Designing a nanobody against the sporulation protein YabP

How does a binder grip a surface that mixes strand, helix and loop, with oily side chains lying close to charged ones? It must displace water from the oily groups without leaving polar groups buried and unpaired. That is the problem at this site on YabP, a sporulation protein from Clostridia, and the binder here is a nanobody of 126 residues.

The target sequence, which may be one domain of the protein: MPAKEPEPKKIVKDVPHTVVMQNRERMTITGVNDVESFNEEIISVSTSVGYVIVKGTGLHINKLSLDDGELMVEGYIDGLNYTDKIDSHGKTSGFLGKMFK

The starting nanobody: QVQLQESGGGLVQAGGSLTLSCAVSGLVSRILLVGWFRQAPGKEREFVAAIILAEGGTYYTDSVKGRFTISRDNAKNTVFLQMNSLKPEDTAVYYCAAGVEIDVSLARRPDFYDYWGQGTQVTVSS

Backbone model:
């Protein structure tokens, strides 16, 4: 058998977008398409309903499954905003800049 | 589609140090998590350390905390395990593993990882 053909496609659009925050210390986000950027203070997330910007202190990723469209962040959370565009000034030193290339 | 190659193993006296390297090649853009595991003769493979590549978070089994450091090369697709203050009980085959998902609660489990290297022998003599 050919290795690795295919698996049911997991399309994130079948997962509704939700945000659940617990104690301002844990946030679970569904409907996630990608994590655009990440550092300990700001996380930018592409979702099925737009971009979500999470601000806080000591932010780290506890769980990420792009196949399931799920992201869980821990730290101390100050706020969350939606936006239709990501304006990072072209600085990609966050999540994407630290991946293997 | 992803290949992992460990190096740096060998024979060392107790109290000594070794640095293991894990070179990752192939379709590497999806790799989010790299871990080190070890297996002594007659025992099951056990978790040693892990690093989340993008954010740099590191995790260790208790018996190696303060002695081992996992790190990555910013310029190369390489992860390191610096092993200091080695003890005979650290003798094992050390494996690196790579995962395409992050789950800190599951990162200690070998079955969470998608790709494995061949292993490198570390022998610590008394």
């Amino acid at each position: 058998m050919p290795a690795k053909e295919p698996e049911p496609k997991k399309i994130v659009k079948d997962v509704p977008h939700t945000v659940v925050m617990q104690n301002r210390e844990r946030m679970t986000i569904t409907g996630v398409n990608d994590v655009e950027s990440f550092n300990e203070e700001i996380i930018s997330v592409s979702t099925s309903v737009g971009y979500v910007i999470v601000k806080g202190t000591g932010l780290h990723i506890n769980k990420l499954s792009l196949d399931d469209g799920e992201l869980m962040v821990e730290g101390y959370i100050d706020g969350l905003n939606y936006t239709d565009k990501i304006d990072s000034h072209g600085k990609t030193s966050g999540f994407l800049g630290k991946m293997f290339k | 589609q992803v290949q992992l190659q460990e190096s740096g193993g060998g024979l060392v006296q107790a109290g000594g140090s070794l640095t293991l390297s894990c070179a990752v090649s192939g379709l590497v853009s999806r790799i989010l998590l790299v871990g080190w595991f070890r297996q002594a003769p007659g025992k099951e493979r056990e978790f040693v350390a892990a690093i989340i590549l993008a954010e740099g978070g590191t995790y260790y089994t208790d018996s190696v905390k303060g002695r081992f450091t996992i790190s990555r090369d910013n310029a190369k697709n390489t992860v390191f395990l610096q092993m200091n203050s080695l003890k005979p009980e650290d003798t094992a085959v050390y494996y690196c593993a790579a995962g395409v998902e992050i789950d800190v609660s599951l990162a200690r489990r070998p079955d969470f990882y998608d790709y494995w290297g061949q292993g490198t022998q570390v022998t610590v003599s008394s």

Numbering runs sequentially along each chain and follows no antibody scheme. All structures and all gains or losses in binding are computed, with no measurement to confirm them. Each design makes changes to the template, the best nanobody so far, and is compared with it.

Problem: What follows from L32N/A54P, in the nanobody's CDR1 and CDR2 loops?

Solution: The pair is predicted to weaken binding. L32 rests against the target's L64, F95 and M99, whereas asparagine keeps only L64 and hydrogen bonds to target K98. Position 54 trades target F95 for I61. The nanobody shifts, and its V24, V28 and I31 leave target F100. The lost nonpolar contact may outweigh the new bond, though neither change is isolated.

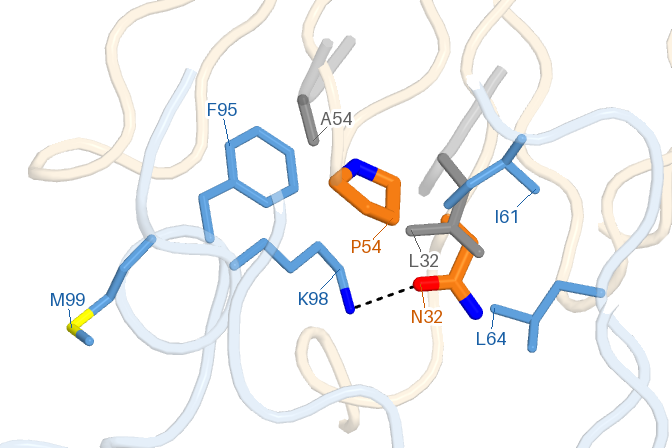
L32N/A54P near target I61, L64, F95, K98 and M99, with old side chains gray, new ones orange and target residues blue. Dashes in these pictures mark polar contacts in a single prediction; a bond that most other predictions lack is treated as absent in the text.

Problem: How does S29T/L53Q, also in CDR1 and CDR2, compare with the start?

Solution: Weaker binding is predicted. Position 29 only grazes the target in either form. L53 lies against target F100, while glutamine meets K98 and M99 and hydrogen bonds to the backbone of F95 and M99. The pose moves and other contacts go, including binder E55 with target F38. Again, new hydrogen bonds do not seem to repay disrupted packing.

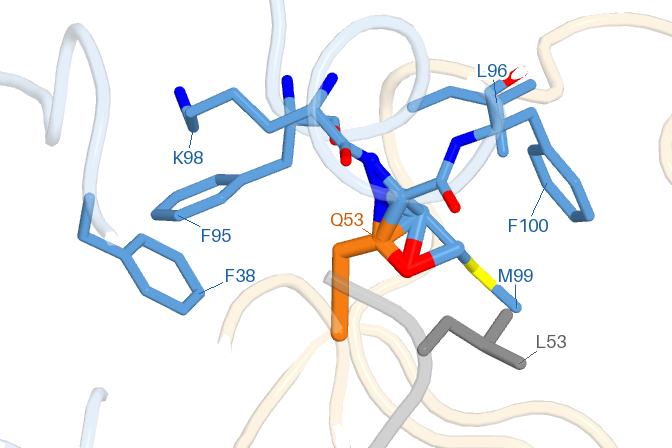
L53Q with target F95, K98, M99 and F100.

Problem: What does A54L do in CDR2?

Solution: It is predicted to strengthen binding, and this design becomes the template. Alanine touches target F95, while leucine packs against I61 on a target strand. Binder N74 gains target F100, although binder L32 loses F95 and binder R72 loses its hydrogen bond to the K98 backbone. The longer side chain probably buries nonpolar surface that alanine cannot reach.

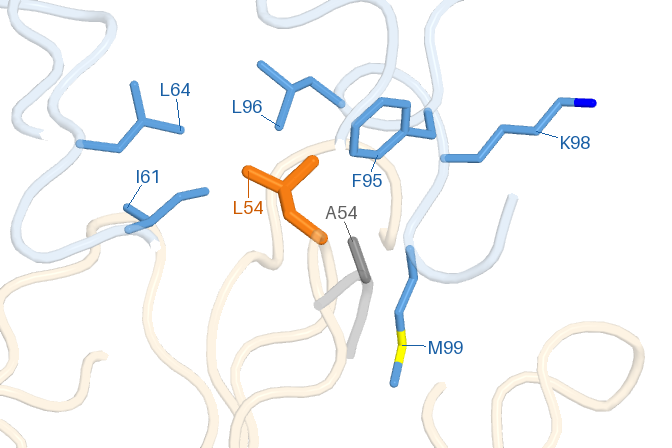
A54L with target I61, L64, F95 and L96.

Problem: What is the effect of R30K in CDR1 together with D103Y in CDR3?

Solution: R30K/D103Y is predicted to weaken binding greatly, and no reliable complex emerges. In the template, R30 has no stable contact with the target and D103 only brushes its N62 and K63. Such light contacts do not explain the loss or show which change causes it.

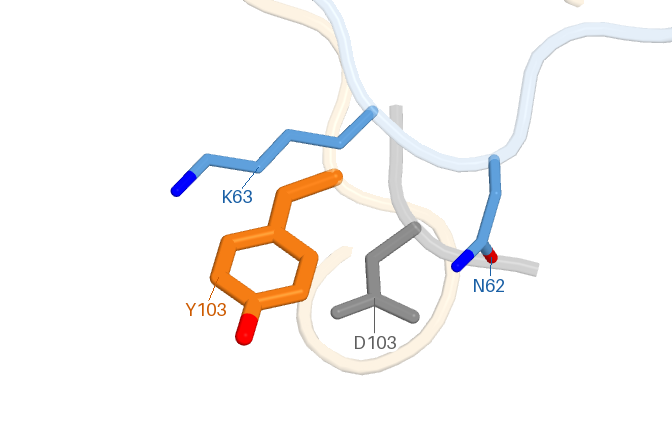
D103Y beside target N62 and K63.

Problem: How does the nanobody respond to E55Y/D103E, in CDR2 and CDR3?

Solution: Predicted binding is about the same, so the template stays. Like glutamate, Y55 lies against target F38, H60 and I61 and hydrogen bonds to the I61 backbone. E103 remains at the fringe of target N62 and K63, and binder N77 picks up target M99. A negative charge at 55 appears dispensable.

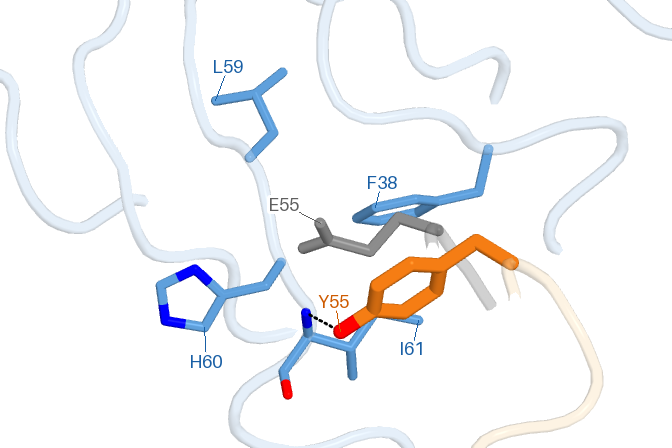
E55Y with target F38, H60 and I61.

Problem: What happens with L32T/L54G, which replaces a leucine in each of CDR1 and CDR2?

Solution: The pair is predicted to weaken binding sharply. The leucines cover target L64 and I61 respectively, and without them the nanobody has no dependable placement. Threonine offers less nonpolar surface, and glycine removes a side chain while loosening the loop. Either or both could be responsible.

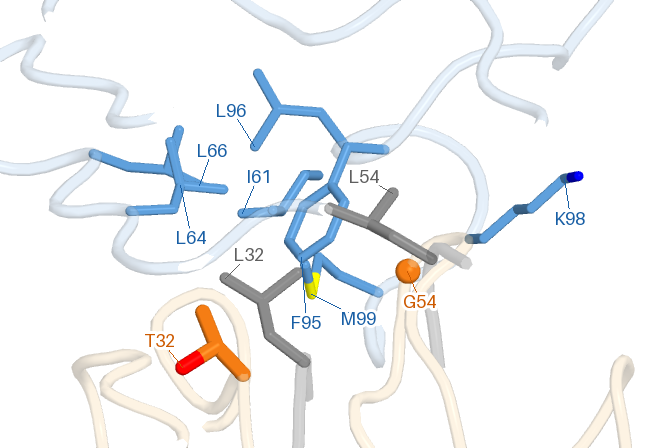
L32T/L54G near target I61, L64, F95 and L96.

Problem: Where does I52F, in CDR2, leave the design?

Solution: Binding is predicted to be much weaker. I52 makes only glancing contact with target I61, and phenylalanine finds no steady partner. The contacts explain little, but a bulky ring here might disturb the loop that presents binder residues 53 to 55.

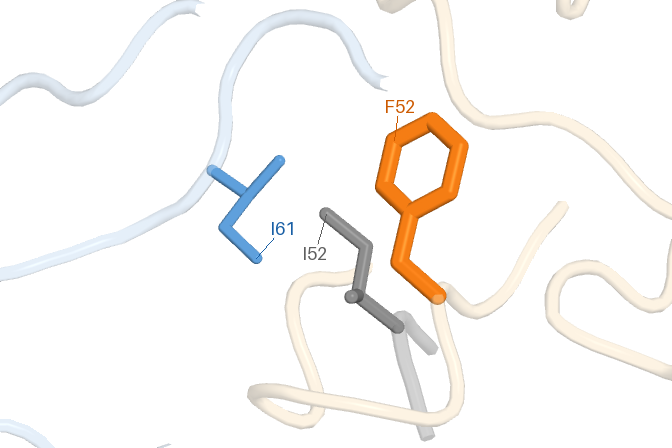
I52F beside target I61.

Problem: And what of the combination I52F/D103Y?

Solution: This too is predicted to weaken binding greatly. Both original residues sit at the margin of target I61 to K63, and the new design yields no trustworthy pose. Since I52F alone brings a large predicted loss, the result says little about D103Y.

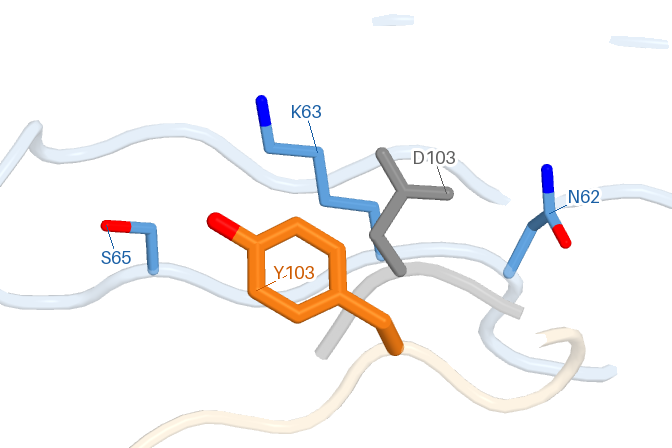
D103Y near target N62, K63 and S65.

Problem: What comes of S29I in CDR1?

Solution: It is predicted to leave binding essentially unchanged and is not kept. Serine skims target M99, while isoleucine makes no lasting contact. The pose shifts, taking binder L53 and N74 off target F100, so some rearrangement around that ring seems tolerable.

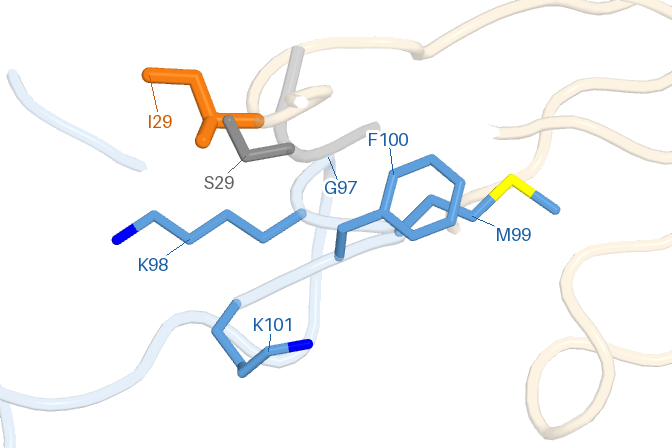
S29I near target G97, K98, M99 and F100.

Problem: How does an aromatic ring fare at the same position, in S29F?

Solution: Again, no real change in binding is predicted, and serine stays. Phenylalanine touches target M99 as lightly as serine does, while binder N77 gains a hydrogen bond to the backbone of target F100. Extra nonpolar bulk presumably adds little when it is not buried.

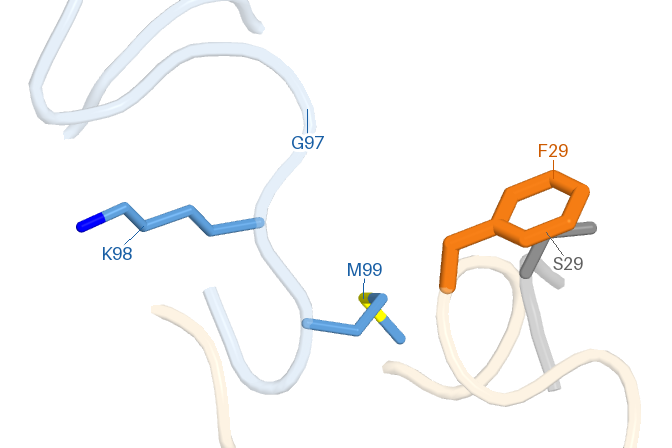
S29F near target G97, K98 and M99.

Problem: What results from E55D/I102V, which trims one carbon each from a CDR2 and a CDR3 side chain?

Solution: The pair is predicted to strengthen binding and is carried forward as the new template. D55 keeps glutamate's packing on target F38, H60 and I61 and its hydrogen bond to the I61 backbone. V102 keeps isoleucine's packing on I61 and L64 and its backbone pairing with L64. Shorter side chains may fit more snugly, but the unchanged partners neither explain the gain nor single out one change.

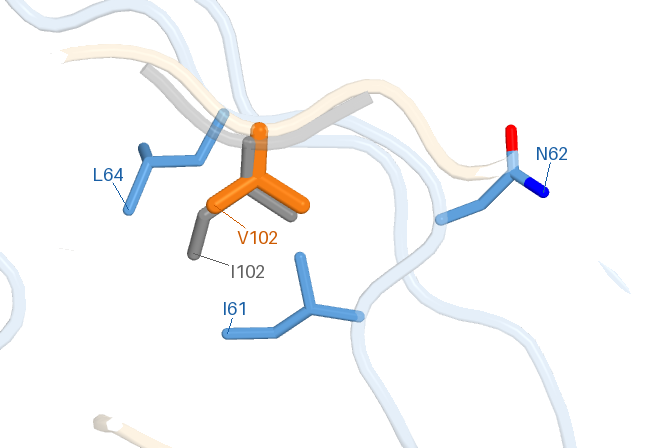
E55D/I102V, viewed at position 102, with target I61, N62 and L64.

Problem: What does adding a methyl group to CDR3 with G99A do?

Solution: Binding is predicted to stay about level, and the template is retained. Neither glycine nor alanine holds a contact with the target. Elsewhere, small adjustments appear to cancel: target F100, for example, gains binder I31 and loses binder V79.

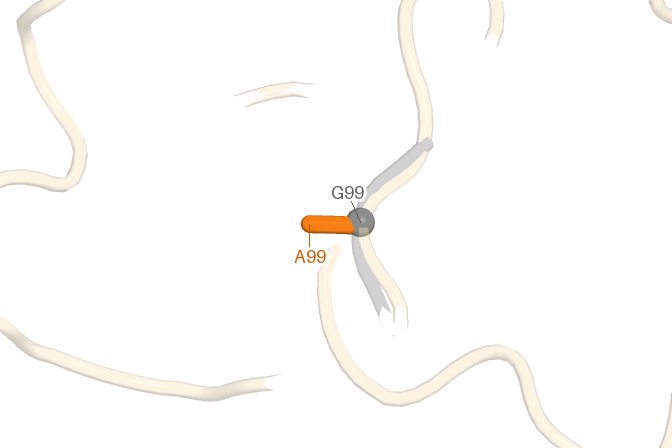
G99A, with the old binder overlaid on the new pose and no target residue close enough to draw.

Problem: How does L32Y in CDR1 compare with the template?

Solution: The change is predicted to weaken binding. Leucine touches target L64, while tyrosine also reaches L66 and L96 and hydrogen bonds to K98. However, the pose shifts, and binder L53, N77 and V79 all lose target F100. The design with N32 likewise bonded to K98 and shifted, suggesting that a local gain here can cost packing elsewhere.

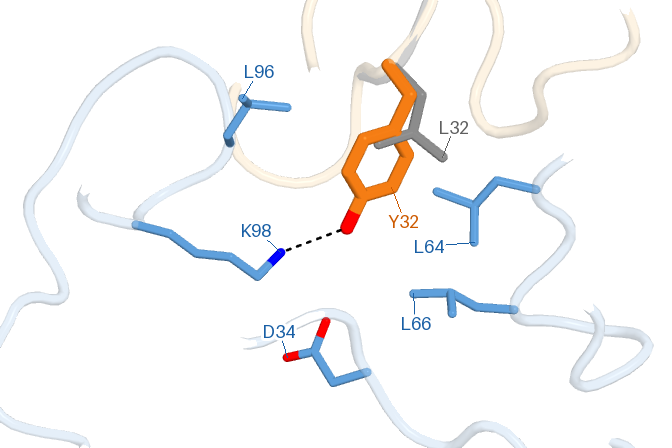
L32Y with target L64, L66, L96 and K98, the old binder overlaid on the new pose.

Problem: What is the outcome of V102N in CDR3?

Solution: A large loss of binding is predicted, with no reliable pose. Valine packs against target I61 and L64 while its backbone pairs with L64. Asparagine is similar in size, but would put a polar amide against those oily side chains. It also favors strand geometry less than valine does.

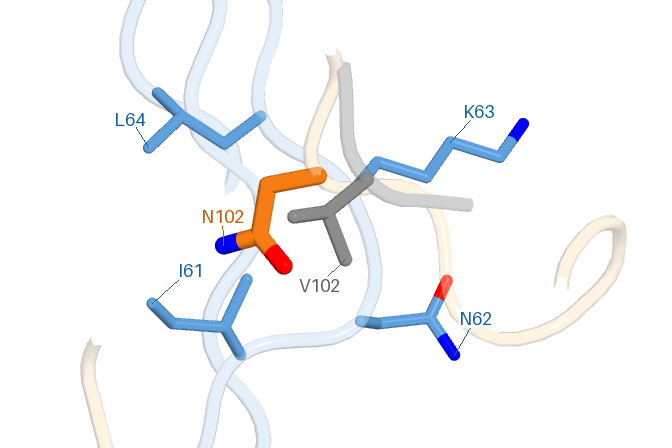
V102N overlaid on the template's pose, with target I61, N62, K63 and L64.

Problem: What does D55T do in CDR2?

Solution: It is predicted to weaken binding substantially. Threonine keeps aspartate's contacts with target F38 and I61 but loses H60 and the hydrogen bond to the I61 backbone. Binder V102 also slips off I61. Charge alone is an unlikely cause, since neutral tyrosine was tolerated. Threonine's branching close to the backbone may spoil the geometry.

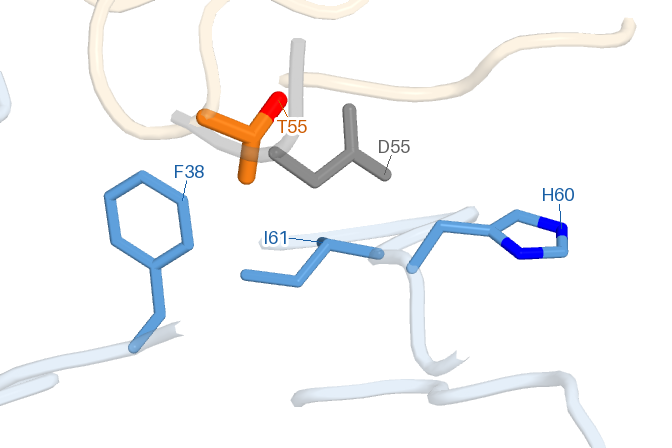
D55T with target F38, H60 and I61.

Problem: How does the design fare with V102S in CDR3?

Solution: Predicted binding is far weaker, and the complex cannot be placed with confidence. Serine could in principle keep the backbone pairing with target L64, but lacks valine's methyl groups to cover I61 and L64. Together with the asparagine result, this suggests that position 102 needs a nonpolar side chain.

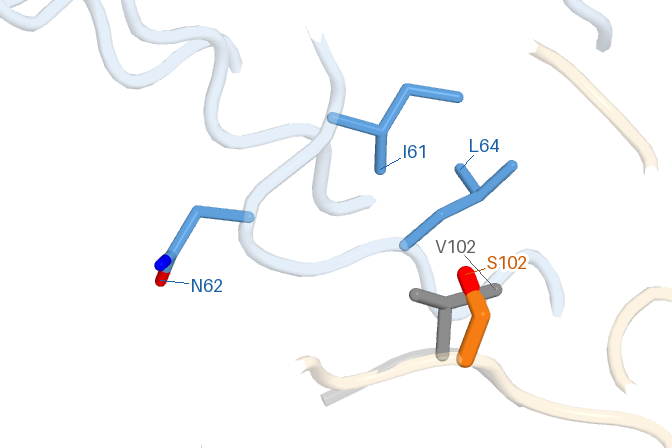
V102S overlaid on the template's pose, with target I61, N62 and L64.

Problem: What follows from D55P in CDR2?

Solution: Proline is predicted to weaken binding markedly. It keeps aspartate's contacts with target F38 and H60, adds N39 and makes a backbone hydrogen bond with I61, but no longer packs on I61. The pose shifts and binder V79 leaves target F100. Like threonine, proline restricts the backbone, which may keep this loop from seating well.

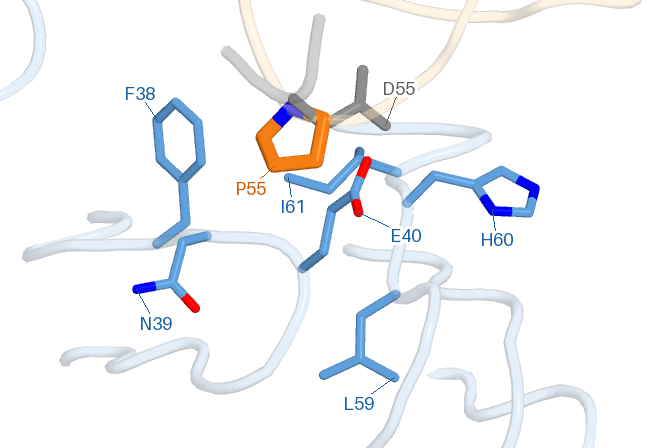
D55P with target F38, N39, H60 and I61.

Problem: What is the effect of S29D/L54F, in CDR1 and CDR2?

Solution: The pair is predicted to weaken binding greatly. In this template S29 rests on target G97, whereas aspartate only grazes M99. L54 nestles among target V35, F38, I61 and L96, while phenylalanine swaps V35 and L96 for L64 and F95. Binder D55 and V102 both lose their packing on I61. The ring may crowd its neighbors, though the new charge at 29 could also contribute.

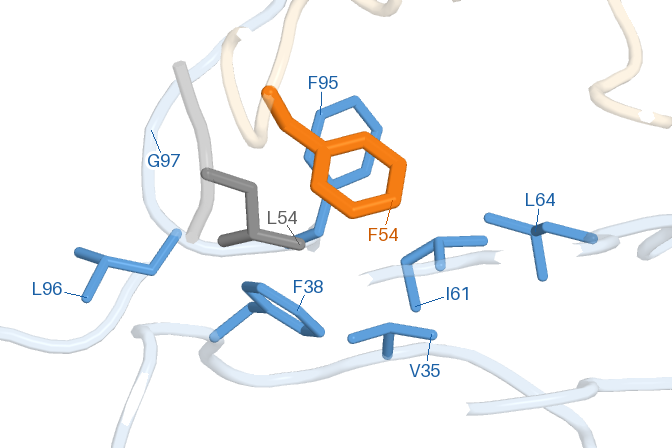
L54F with target V35, F38, I61, L64, F95 and L96.

The best design overall carries A54L/E55D/I102V. Its interface is modelled with confidence, and it is predicted to bind far more strongly than the start.

Its sequence: QVQLQESGGGLVQAGGSLTLSCAVSGLVSRILLVGWFRQAPGKEREFVAAIILLDGGTYYTDSVKGRFTISRDNAKNTVFLQMNSLKPEDTAVYYCAAGVEVDVSLARRPDFYDYWGQGTQVTVSS

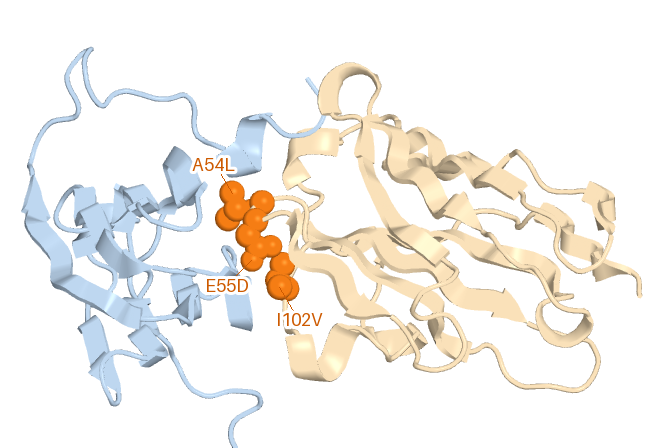
The whole final complex, with the target pale blue, the binder pale orange and the side chains that differ from the start as orange spheres.

The predictions favor a binder that covers the nonpolar patch around target I61 and L64 while hydrogen bonding to that strand's backbone. Binder position 54 is best served by leucine, which fits among target V35, F38, I61 and L96. Position 102 needs a branched nonpolar residue such as valine, and binder V102 and V104 pair their backbones with target L64 and N62. Position 55 should pack on target F38, H60 and I61 and bond to the I61 backbone, as aspartate, glutamate and tyrosine do.

Around this core, the favored design keeps binder L32 on target L64 and surrounds target F100 with binder V28, L53, N77 and V79. Binder E101 hydrogen bonds to target S65, though it also lies near the like charges of D67 and D68, and no design tests it.

The predictions argue against small polar residues at binder position 102, threonine or proline at 55, phenylalanine at 52 and tyrosine at 32. Glycine or phenylalanine at 54 and tyrosine at 103 are suspect, but appear only alongside other changes. Added bulk at 29 or 99 brings no predicted gain, and new hydrogen bonds are a poor trade when they displace nonpolar packing.